Reading a nanobody interface on RaiA

A tyrosine, set in a helix beside a phenylalanine, marks the site considered here. The target is the ribosome-associated translation inhibitor RaiA from a Candidatus Woesearchaeota archaeon, and the binder is a nanobody. All structures and binding effects here are predictions; none has been measured.

Target sequence: MTDEVITLGGNIELSGFREVEKINNVVINKIVGNYARKFKDSCSNFEKLHLQLKHIGSENKQVELHAKVTDNGKVFASQVVDRNLYFALDAVLKKIKAEIDK

Starting nanobody: QVQLVESGGGLVQAGGSLRLSCAASRSISDFLGMGWYRQAPGKQRELVADIISSQGTNYADSVKGRFTIARDNAKNTAYLQMNSLKPEDTAVYYCNAKIYEGGVQSLWGQGTQVTVSS

Computed backbone of the complex, before any changes:
């Protein structure tokens, strides 16, 4: 029921973000947008970014964040667990960016 | 550049209360989080309490039920209400803010001394 996919810019999909986007969509979109620009600059053909958010741990105080970027048919994926969603967003996308830049 | 200014520290007897304030030099409405850390002599800096945007409040086990964190966006200020103070709460208390400017950045205040006498 909260697994709706939010689409940004036509090729960015956020799964599990519905409740946090209601509260703080400006900050989330700013971080995601910053990395989407970096992927567009670095990738041969930036096809898709998919982010999946899960709340885990005691009292759902931790987040598990999975990211996939498709670049010209090649898939880069990473995941992070952190108490702070915004650290997790920055960290997981930074890991993918580093893999793309190899 | 964003600055954080702490106030409200001091000397207090065990069982007493203090309220710490952390005023930001600009709007805090888009901050990723704000919180308080403390460092006692000979110890590592530890999280006391924080508010993470869209995730709520969190407290160290040692202060649960005694300390309360709050934000007042209209005053660009975070507060730490510290009740039932104990000598082991003696430390320098630091305000921390997380912001997004070209990446996630951590900002620290200069710290305020809290001393709890027995």
């Amino acid at each position: 029921m909260t697994d709706e996919v939010i689409t940004l810019g036509g090729n960015i999909e956020l799964s599990g973000f519905r409740e946090v986007e209601k509260i703080n969509n400006v900050v989330i979109n700013k971080i995601v947008g910053n990395y989407a620009r970096k992927f567009k600059d670095s990738c041969s053909n930036f096809e898709k970014l998919h982010l999946q958010l899960k709340h885990i741990g005691s009292e759902n105080k931790q987040v598990e964040l999975h990211a996939k970027v498709t670049d010209n048919g090649k898939v880069f994926a990473s995941q992070v667990v952190d108490r702070n969603l915004y650290f997790a967003l920055d960290a997981v996308l930074k890991k993918i960016k580093a893999e793309i830049d190899k | 550049q964003v600055q954080l200014v702490e106030s409200g520290g001091g000397l207090v007897q065990a069982g007493g209360s203090l309220r710490l304030s952390c005023a930001a030099s600009r709007s805090i409405s888009d901050f990723l989080g704000m919180g308080w850390y403390r460092q006692a002599p000979g110890k590592q800096r530890e999280l006391v309490a924080d508010i993470i945007s869209s995730q709520g409040t969190n407290y160290a086990d040692s202060v649960k039920g005694r300390f309360t964190i709050a934000r007042d966006n209209a005053k660009n200020t975070a507060y730490l209400q510290m009740n039932s103070l104990k000598p082991e709460d003696t430390a320098v208390y630091y305000c921390n803010a997380k912001i997004y400017e070209g990446g996630v950045q951590s900002l620290w205040g200069q710290g305020t001394q809290v001393t709890v006498s027995s």

Numbering is sequential along each chain and follows no antibody scheme. At the start, the binder's Leu32, Ile52, Ser53 and Ser54 surround the target's Tyr86, while its Lys98 and Val104 lie against target Phe87. Each round mutates the incumbent, the best design so far, and is judged against it.

Round 1. Leu32→Met in CDR1 gives higher predicted affinity and becomes the incumbent. Leucine touches the target's Val27 and Tyr86; methionine trades Val27 for Phe87, its flexible chain plausibly fitting both rings. The binder's Tyr100 also gains packing and a hydrogen bond with target Asp90.

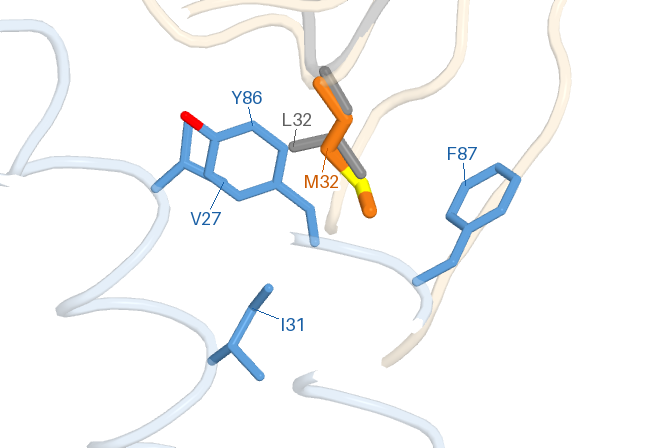
Leu32→Met near target Val27, Ile31, Tyr86 and Phe87, with the old side chain gray, the new one orange and target residues blue. Only one of the repeated predictions is pictured each time, with dashes for its possible hydrogen bonds; a bond that most other predictions lack is treated as absent in the text.

Round 2. With Tyr100→Met in CDR3, predicted binding is much weaker. The tyrosine packs against the target's Lys30, Ile31, Asn34 and Asp90, hydrogen bonding to the last two. Methionine has neither ring nor hydroxyl, and the variant yields no reliable pose.

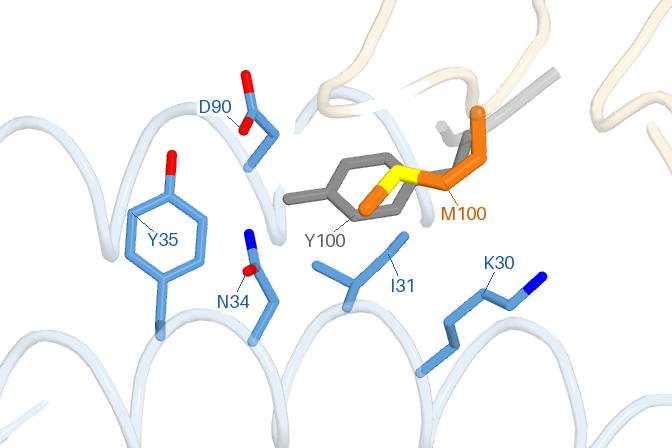
Tyr100→Met beside target Lys30, Ile31, Asn34, Tyr35 and Asp90.

Round 3. Gln55→Val + Tyr100→Gly lowers predicted affinity sharply. Gln55, in CDR2, hydrogen bonds to the backbone of target Arg83 and Leu85, which a valine side chain cannot do, and glycine removes the whole tyrosine side chain. The binder's placement becomes uncertain, and the two effects cannot be separated.

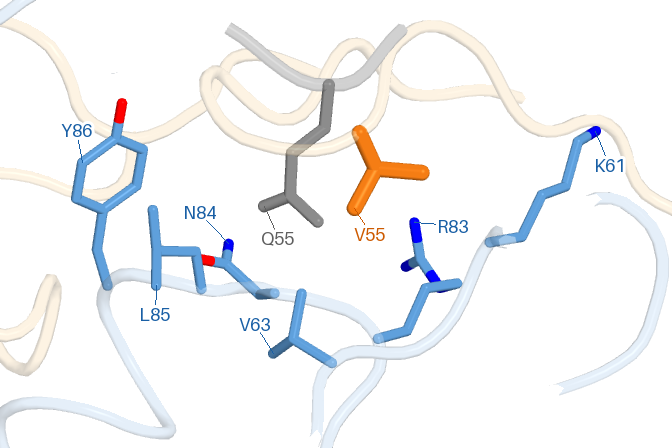
Gln55→Val, laid onto the earlier design's pose, near target Lys61, Arg83, Asn84 and Leu85.

Round 4. For Asp50→Gln + Val104→Leu, predicted binding is far weaker, with no dependable pose. Glutamine removes the CDR2 charge that pairs with target Arg83. Leucine adds bulk where the CDR3 valine meets target Phe87 and Asp90, so crowding is possible but unproven.

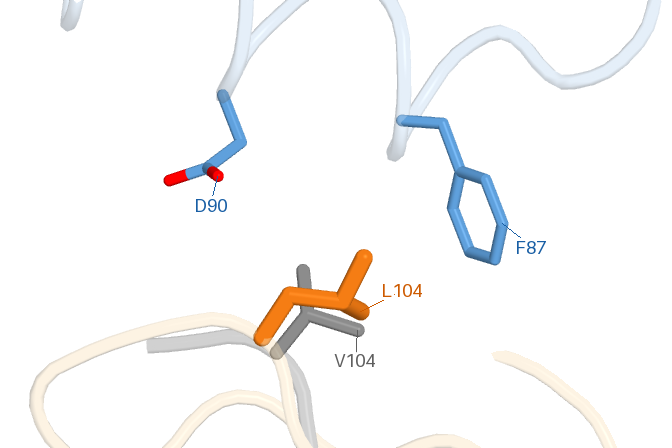
Val104→Leu with target Phe87 and Asp90.

Round 5. Thr57→Gln in CDR2 leaves predicted affinity about the same, and the incumbent stays. Threonine only grazes target Lys61, whereas the glutamine variant forms a backbone hydrogen bond to it. An extra contact need not bring a net gain.

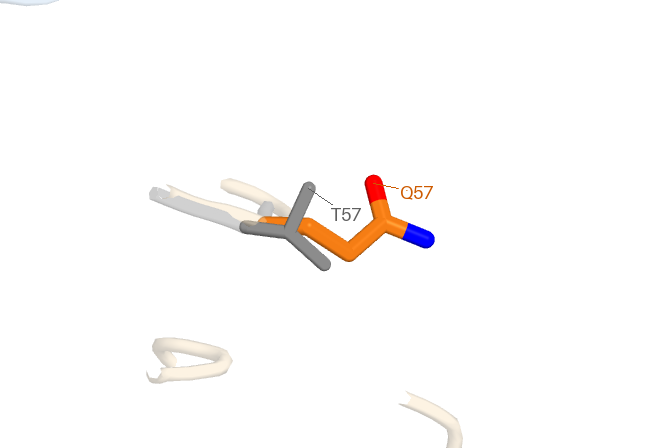
Thr57→Gln, with no target residue close enough to be drawn.

Round 6. Tyr100→Val makes predicted binding much weaker. No trustworthy pose emerges. Valine is hydrophobic, but probably too short to replace the ring against target Ile31, and it offers no hydroxyl to Asp90.

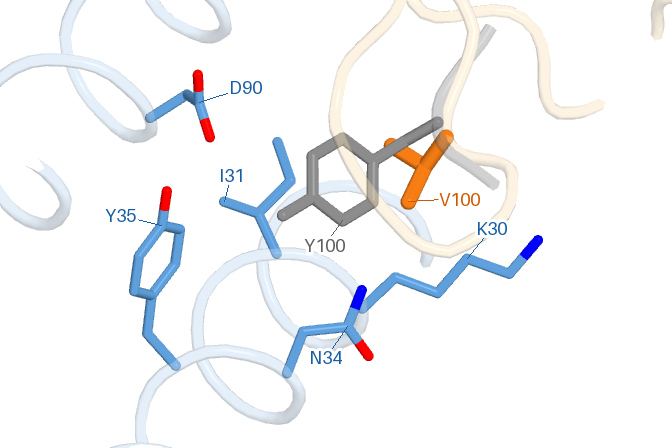
Tyr100→Val near target Lys30, Ile31, Asn34 and Asp90.

Round 7. After Tyr100→Pro, predicted affinity is far lower and the pose is again unresolved. Proline's small ring lacks tyrosine's reach and polar tip, and it may also distort CDR3.

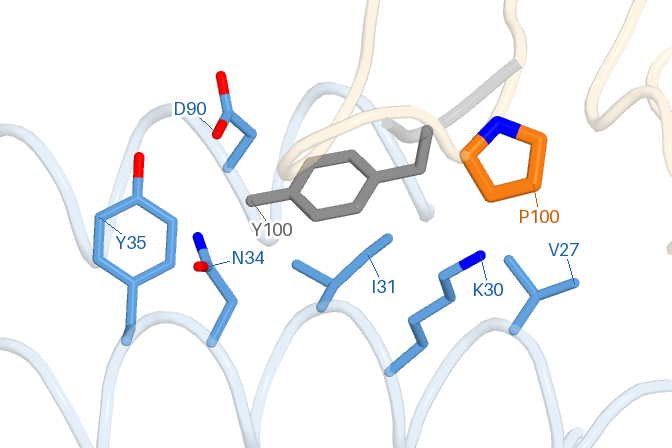
Tyr100→Pro near target Val27, Lys30, Ile31, Asn34 and Asp90.

Round 8. Asp30→Asn + Asp50→Ala weakens predicted binding. Two salt bridges go: in CDR1, residue 30 leaves target Lys30 to pack on Val26, and Ala50 makes no lasting contact in place of the pairing with Arg83. The binder's Ser54 also loses target Ile23, though its Tyr100 gains a backbone hydrogen bond to Lys30. No single change can be blamed.

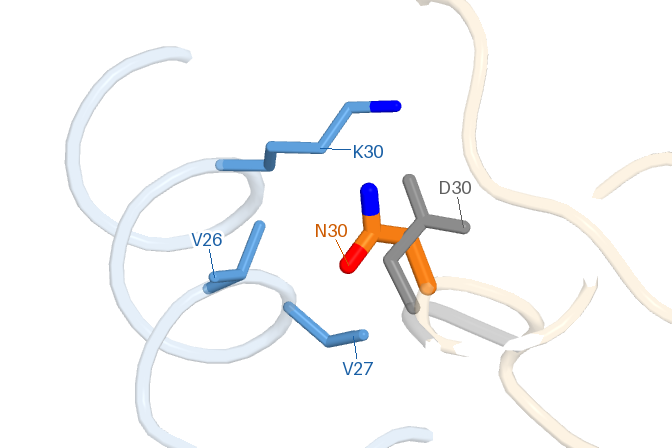
Asp30→Asn with target Val26, Val27 and Lys30.

Round 9. Predicted affinity is higher with Ser53→Pro in CDR2, which is carried forward. Like serine, proline packs on target Tyr86 and keeps a backbone hydrogen bond to it. The binder's Met32 gains a backbone bond to target Asn84. Proline may hold the loop in a shape that suits the site.

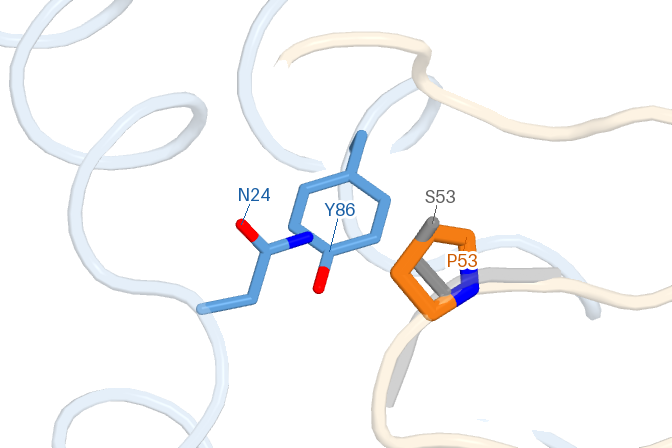
Ser53→Pro beside target Asn24 and Tyr86.

Round 10. Asp30→Asn + Met32→Ile leaves predicted binding essentially unchanged and is not kept. Isoleucine preserves methionine's contacts with target Asn84, Tyr86 and Phe87, suggesting that other aliphatic side chains can serve here. The salt bridge to target Lys30 and the hydrogen bond from binder Tyr100 to Asp90 both disappear, with no evident net cost.

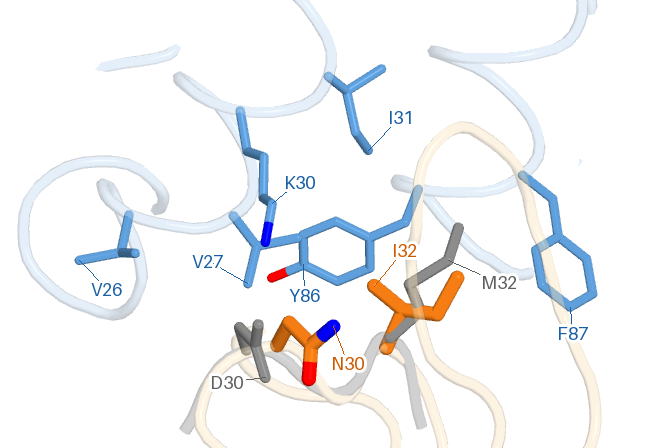
Met32→Ile and Asp30→Asn near target Val27, Lys30, Tyr86 and Phe87.

Round 11. Phe31→Val + Asp50→Ala gives lower predicted affinity. Either side chain at CDR1 position 31 only brushes target Asn24 and Val27, while alanine again gives up Arg83. The cause could lie with the alanine or with the phenylalanine's support of its own loop.

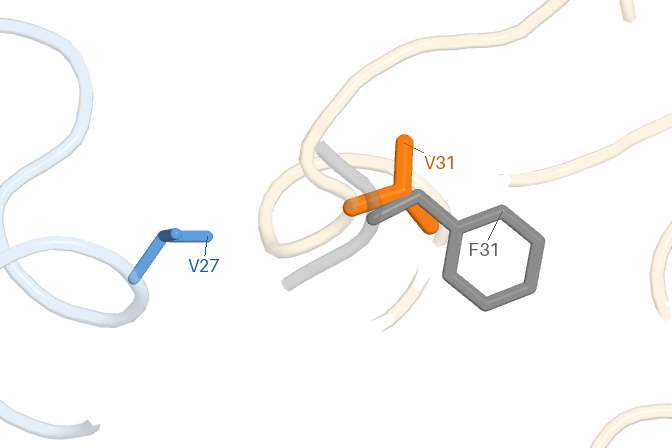
Phe31→Val near target Val27.

Round 12. With Pro53→Val + Val104→Tyr, predicted binding is far weaker. Val53 retains its hold on target Tyr86, and Tyr104 adds packing on Tyr86 and a hydrogen bond to Asn84. Yet the binder's Met32 loses Asn84 and Phe87, shifting toward Val27, and its Asp30 loses Lys30. The large ring may displace CDR1, although removing the proline could also matter.

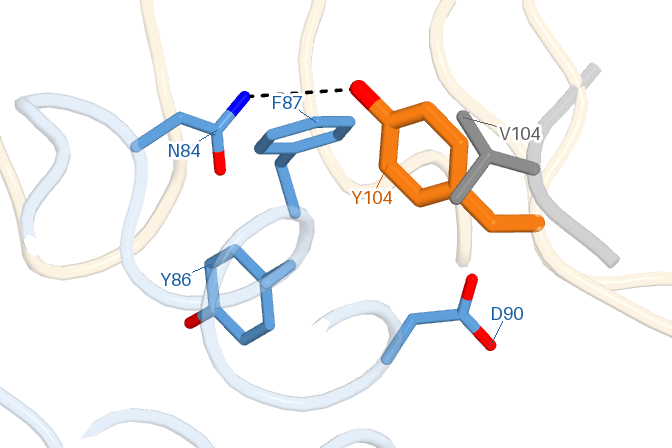
Val104→Tyr among target Asn84, Tyr86, Phe87 and Asp90.

Round 13. Val104→Pro + Gln105→Glu, both in CDR3, raises predicted affinity, and the pair joins the incumbent. Proline packs on target Phe87 and Asp90 as valine does, and neither residue at 105 holds a target contact. The contacts do not explain the gain; a stiffer loop or the added charge might.

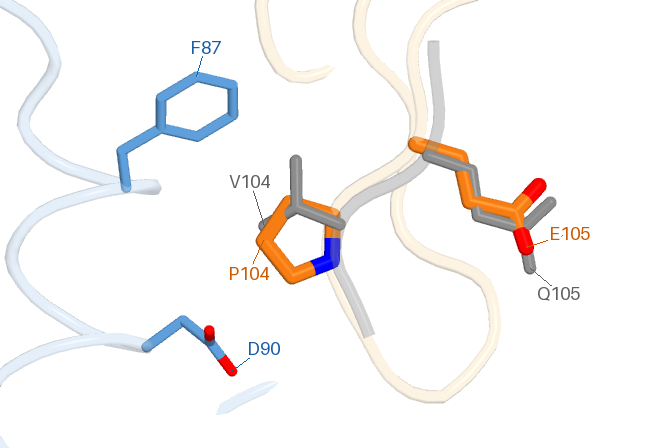
Val104→Pro and Gln105→Glu with target Phe87 and Asp90.

Round 14. Asp50→Gly has little effect on predicted binding, so aspartate stays. The salt bridge to target Arg83 vanishes, as does the packing of binder Ile52 on that arginine, while binder Asp30 gains packing on Lys30. The bridge appears dispensable here, which cautions against blaming it for rounds 4, 8 and 11.

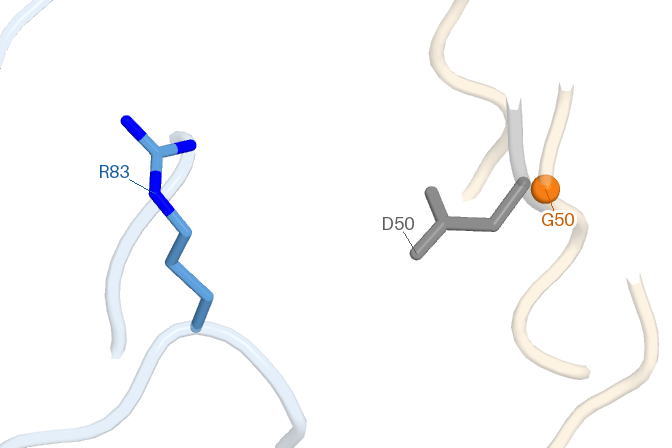
Asp50→Gly beside target Arg83.

Round 15. Met32→Val + Ser54→Gly gives stronger predicted binding and takes over as incumbent. Valine keeps target Asn84, Tyr86 and Phe87 and adds Val27, while glycine in CDR2 largely gives up serine's packing on Val20 and Ile23. The binder's Asn58 now packs on target Lys61, and its framework Lys64 pairs with Glu59. Binder Asp30 and Tyr100 lose contacts with Lys30, and Tyr100 its hydrogen bond to Asn34. The smaller residues may let the binder settle differently, but neither can claim sole credit.

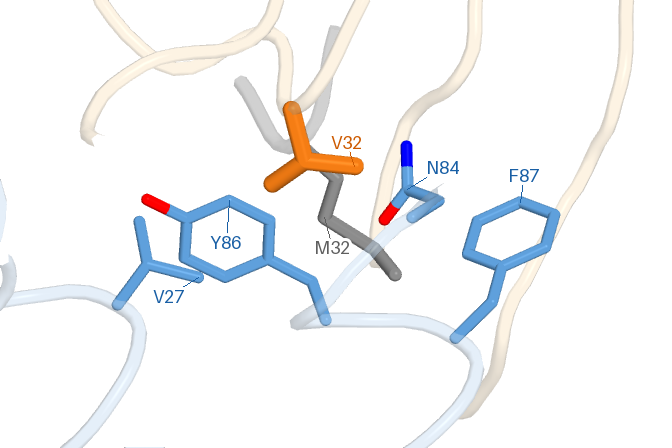
Met32→Val among target Val27, Asn84, Tyr86 and Phe87.

Round 16. Predicted affinity is lower for Gly33→His + Tyr100→Leu. Histidine in CDR1 only skims target Arg83 and Asn84. Leucine keeps Ile31 and Asp90 and reaches Tyr86 and Phe87, but cannot hydrogen bond to Asp90. Binder Val32, Pro53 and Asn58 each lose a packing partner, suggesting a poorer fit from either mutation or both.

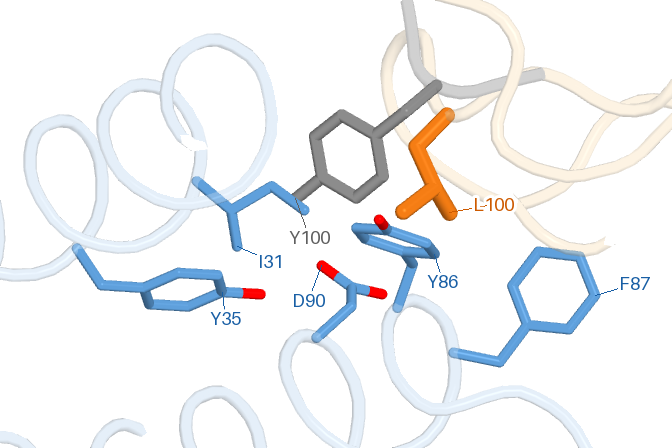
Tyr100→Leu among target Ile31, Tyr35, Tyr86, Phe87 and Asp90.

Round 17. Pro53→Leu weakens predicted binding. Leucine makes the same contacts with target Asn24 and Tyr86, though binder Val32 loses Val27. This supports the inference that proline contributes through loop shape.

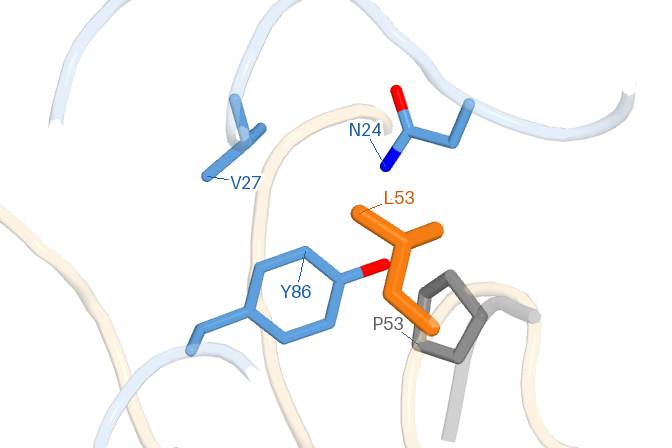
Pro53→Leu near target Asn24, Val27 and Tyr86.

Round 18. Under Thr57→Ile + Lys98→Glu, predicted affinity is much lower. Residue 57 loses its backbone bond to target Lys61, and binder Val32, Pro53 and Asn58 lose packing on Phe87, Tyr86 and Arg83, respectively. Glu98 in CDR3 still touches Phe87, but a negative charge may suit that ring, and the nearby Asp90, less well than lysine. Neither mutation is tested alone.

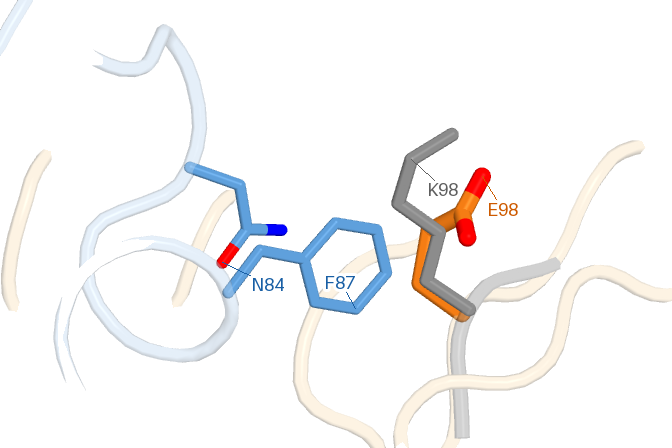
Lys98→Glu with target Asn84 and Phe87.

Round 19. Gly56→Glu in CDR2 leaves predicted affinity about level and is not adopted. A glancing contact with target Arg83 becomes a backbone hydrogen bond, but the new charge forms no salt bridge.

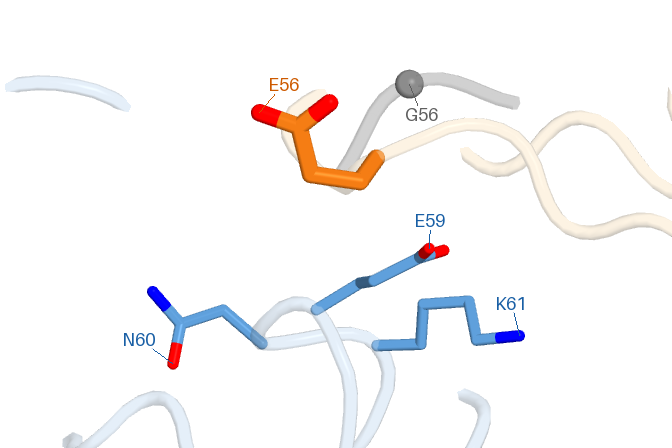
Gly56→Glu near target Glu59, Asn60 and Lys61.

The best design is the incumbent from round 15, carrying Leu32→Val + Ser53→Pro + Ser54→Gly + Val104→Pro + Gln105→Glu. Its predicted binding is far stronger than that of the starting nanobody, and its interface is modelled with confidence.

Final nanobody: QVQLVESGGGLVQAGGSLRLSCAASRSISDFVGMGWYRQAPGKQRELVADIIPGQGTNYADSVKGRFTIARDNAKNTAYLQMNSLKPEDTAVYYCNAKIYEGGPESLWGQGTQVTVSS

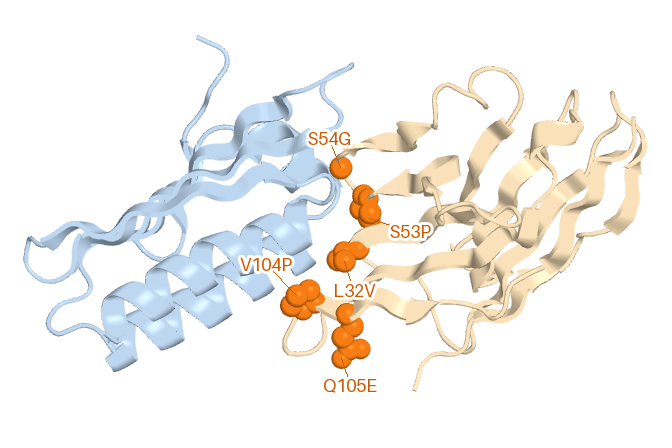
The final complex, with the target pale blue, the binder pale orange and side chains that differ from the start as orange spheres.

What does this target want? The predictions favor close, compact packing around its Tyr86 and Phe87: an aliphatic residue at binder position 32, proline at 53, and a small side chain at 104, with Ile52 and Lys98 retained alongside. Valine at 32 is favored together with Gly54, and proline at 104 together with Glu105. Tyrosine at 100 is the clearest preference, its ring against target Ile31 and its hydroxyl available to Asp90. Binder Gln55 supplies hydrogen bonds to the backbone of target Arg83 and Leu85, although its value is never isolated.

The salt bridges from binder Asp30 and Asp50 appear optional, and extra backbone bonds at 56 or 57 bring no clear predicted gain. The predictions argue against replacing Tyr100 or Pro53 and, less firmly because the evidence comes from paired mutations, against bulk at 104, alanine at 50, and Ile57 combined with Glu98.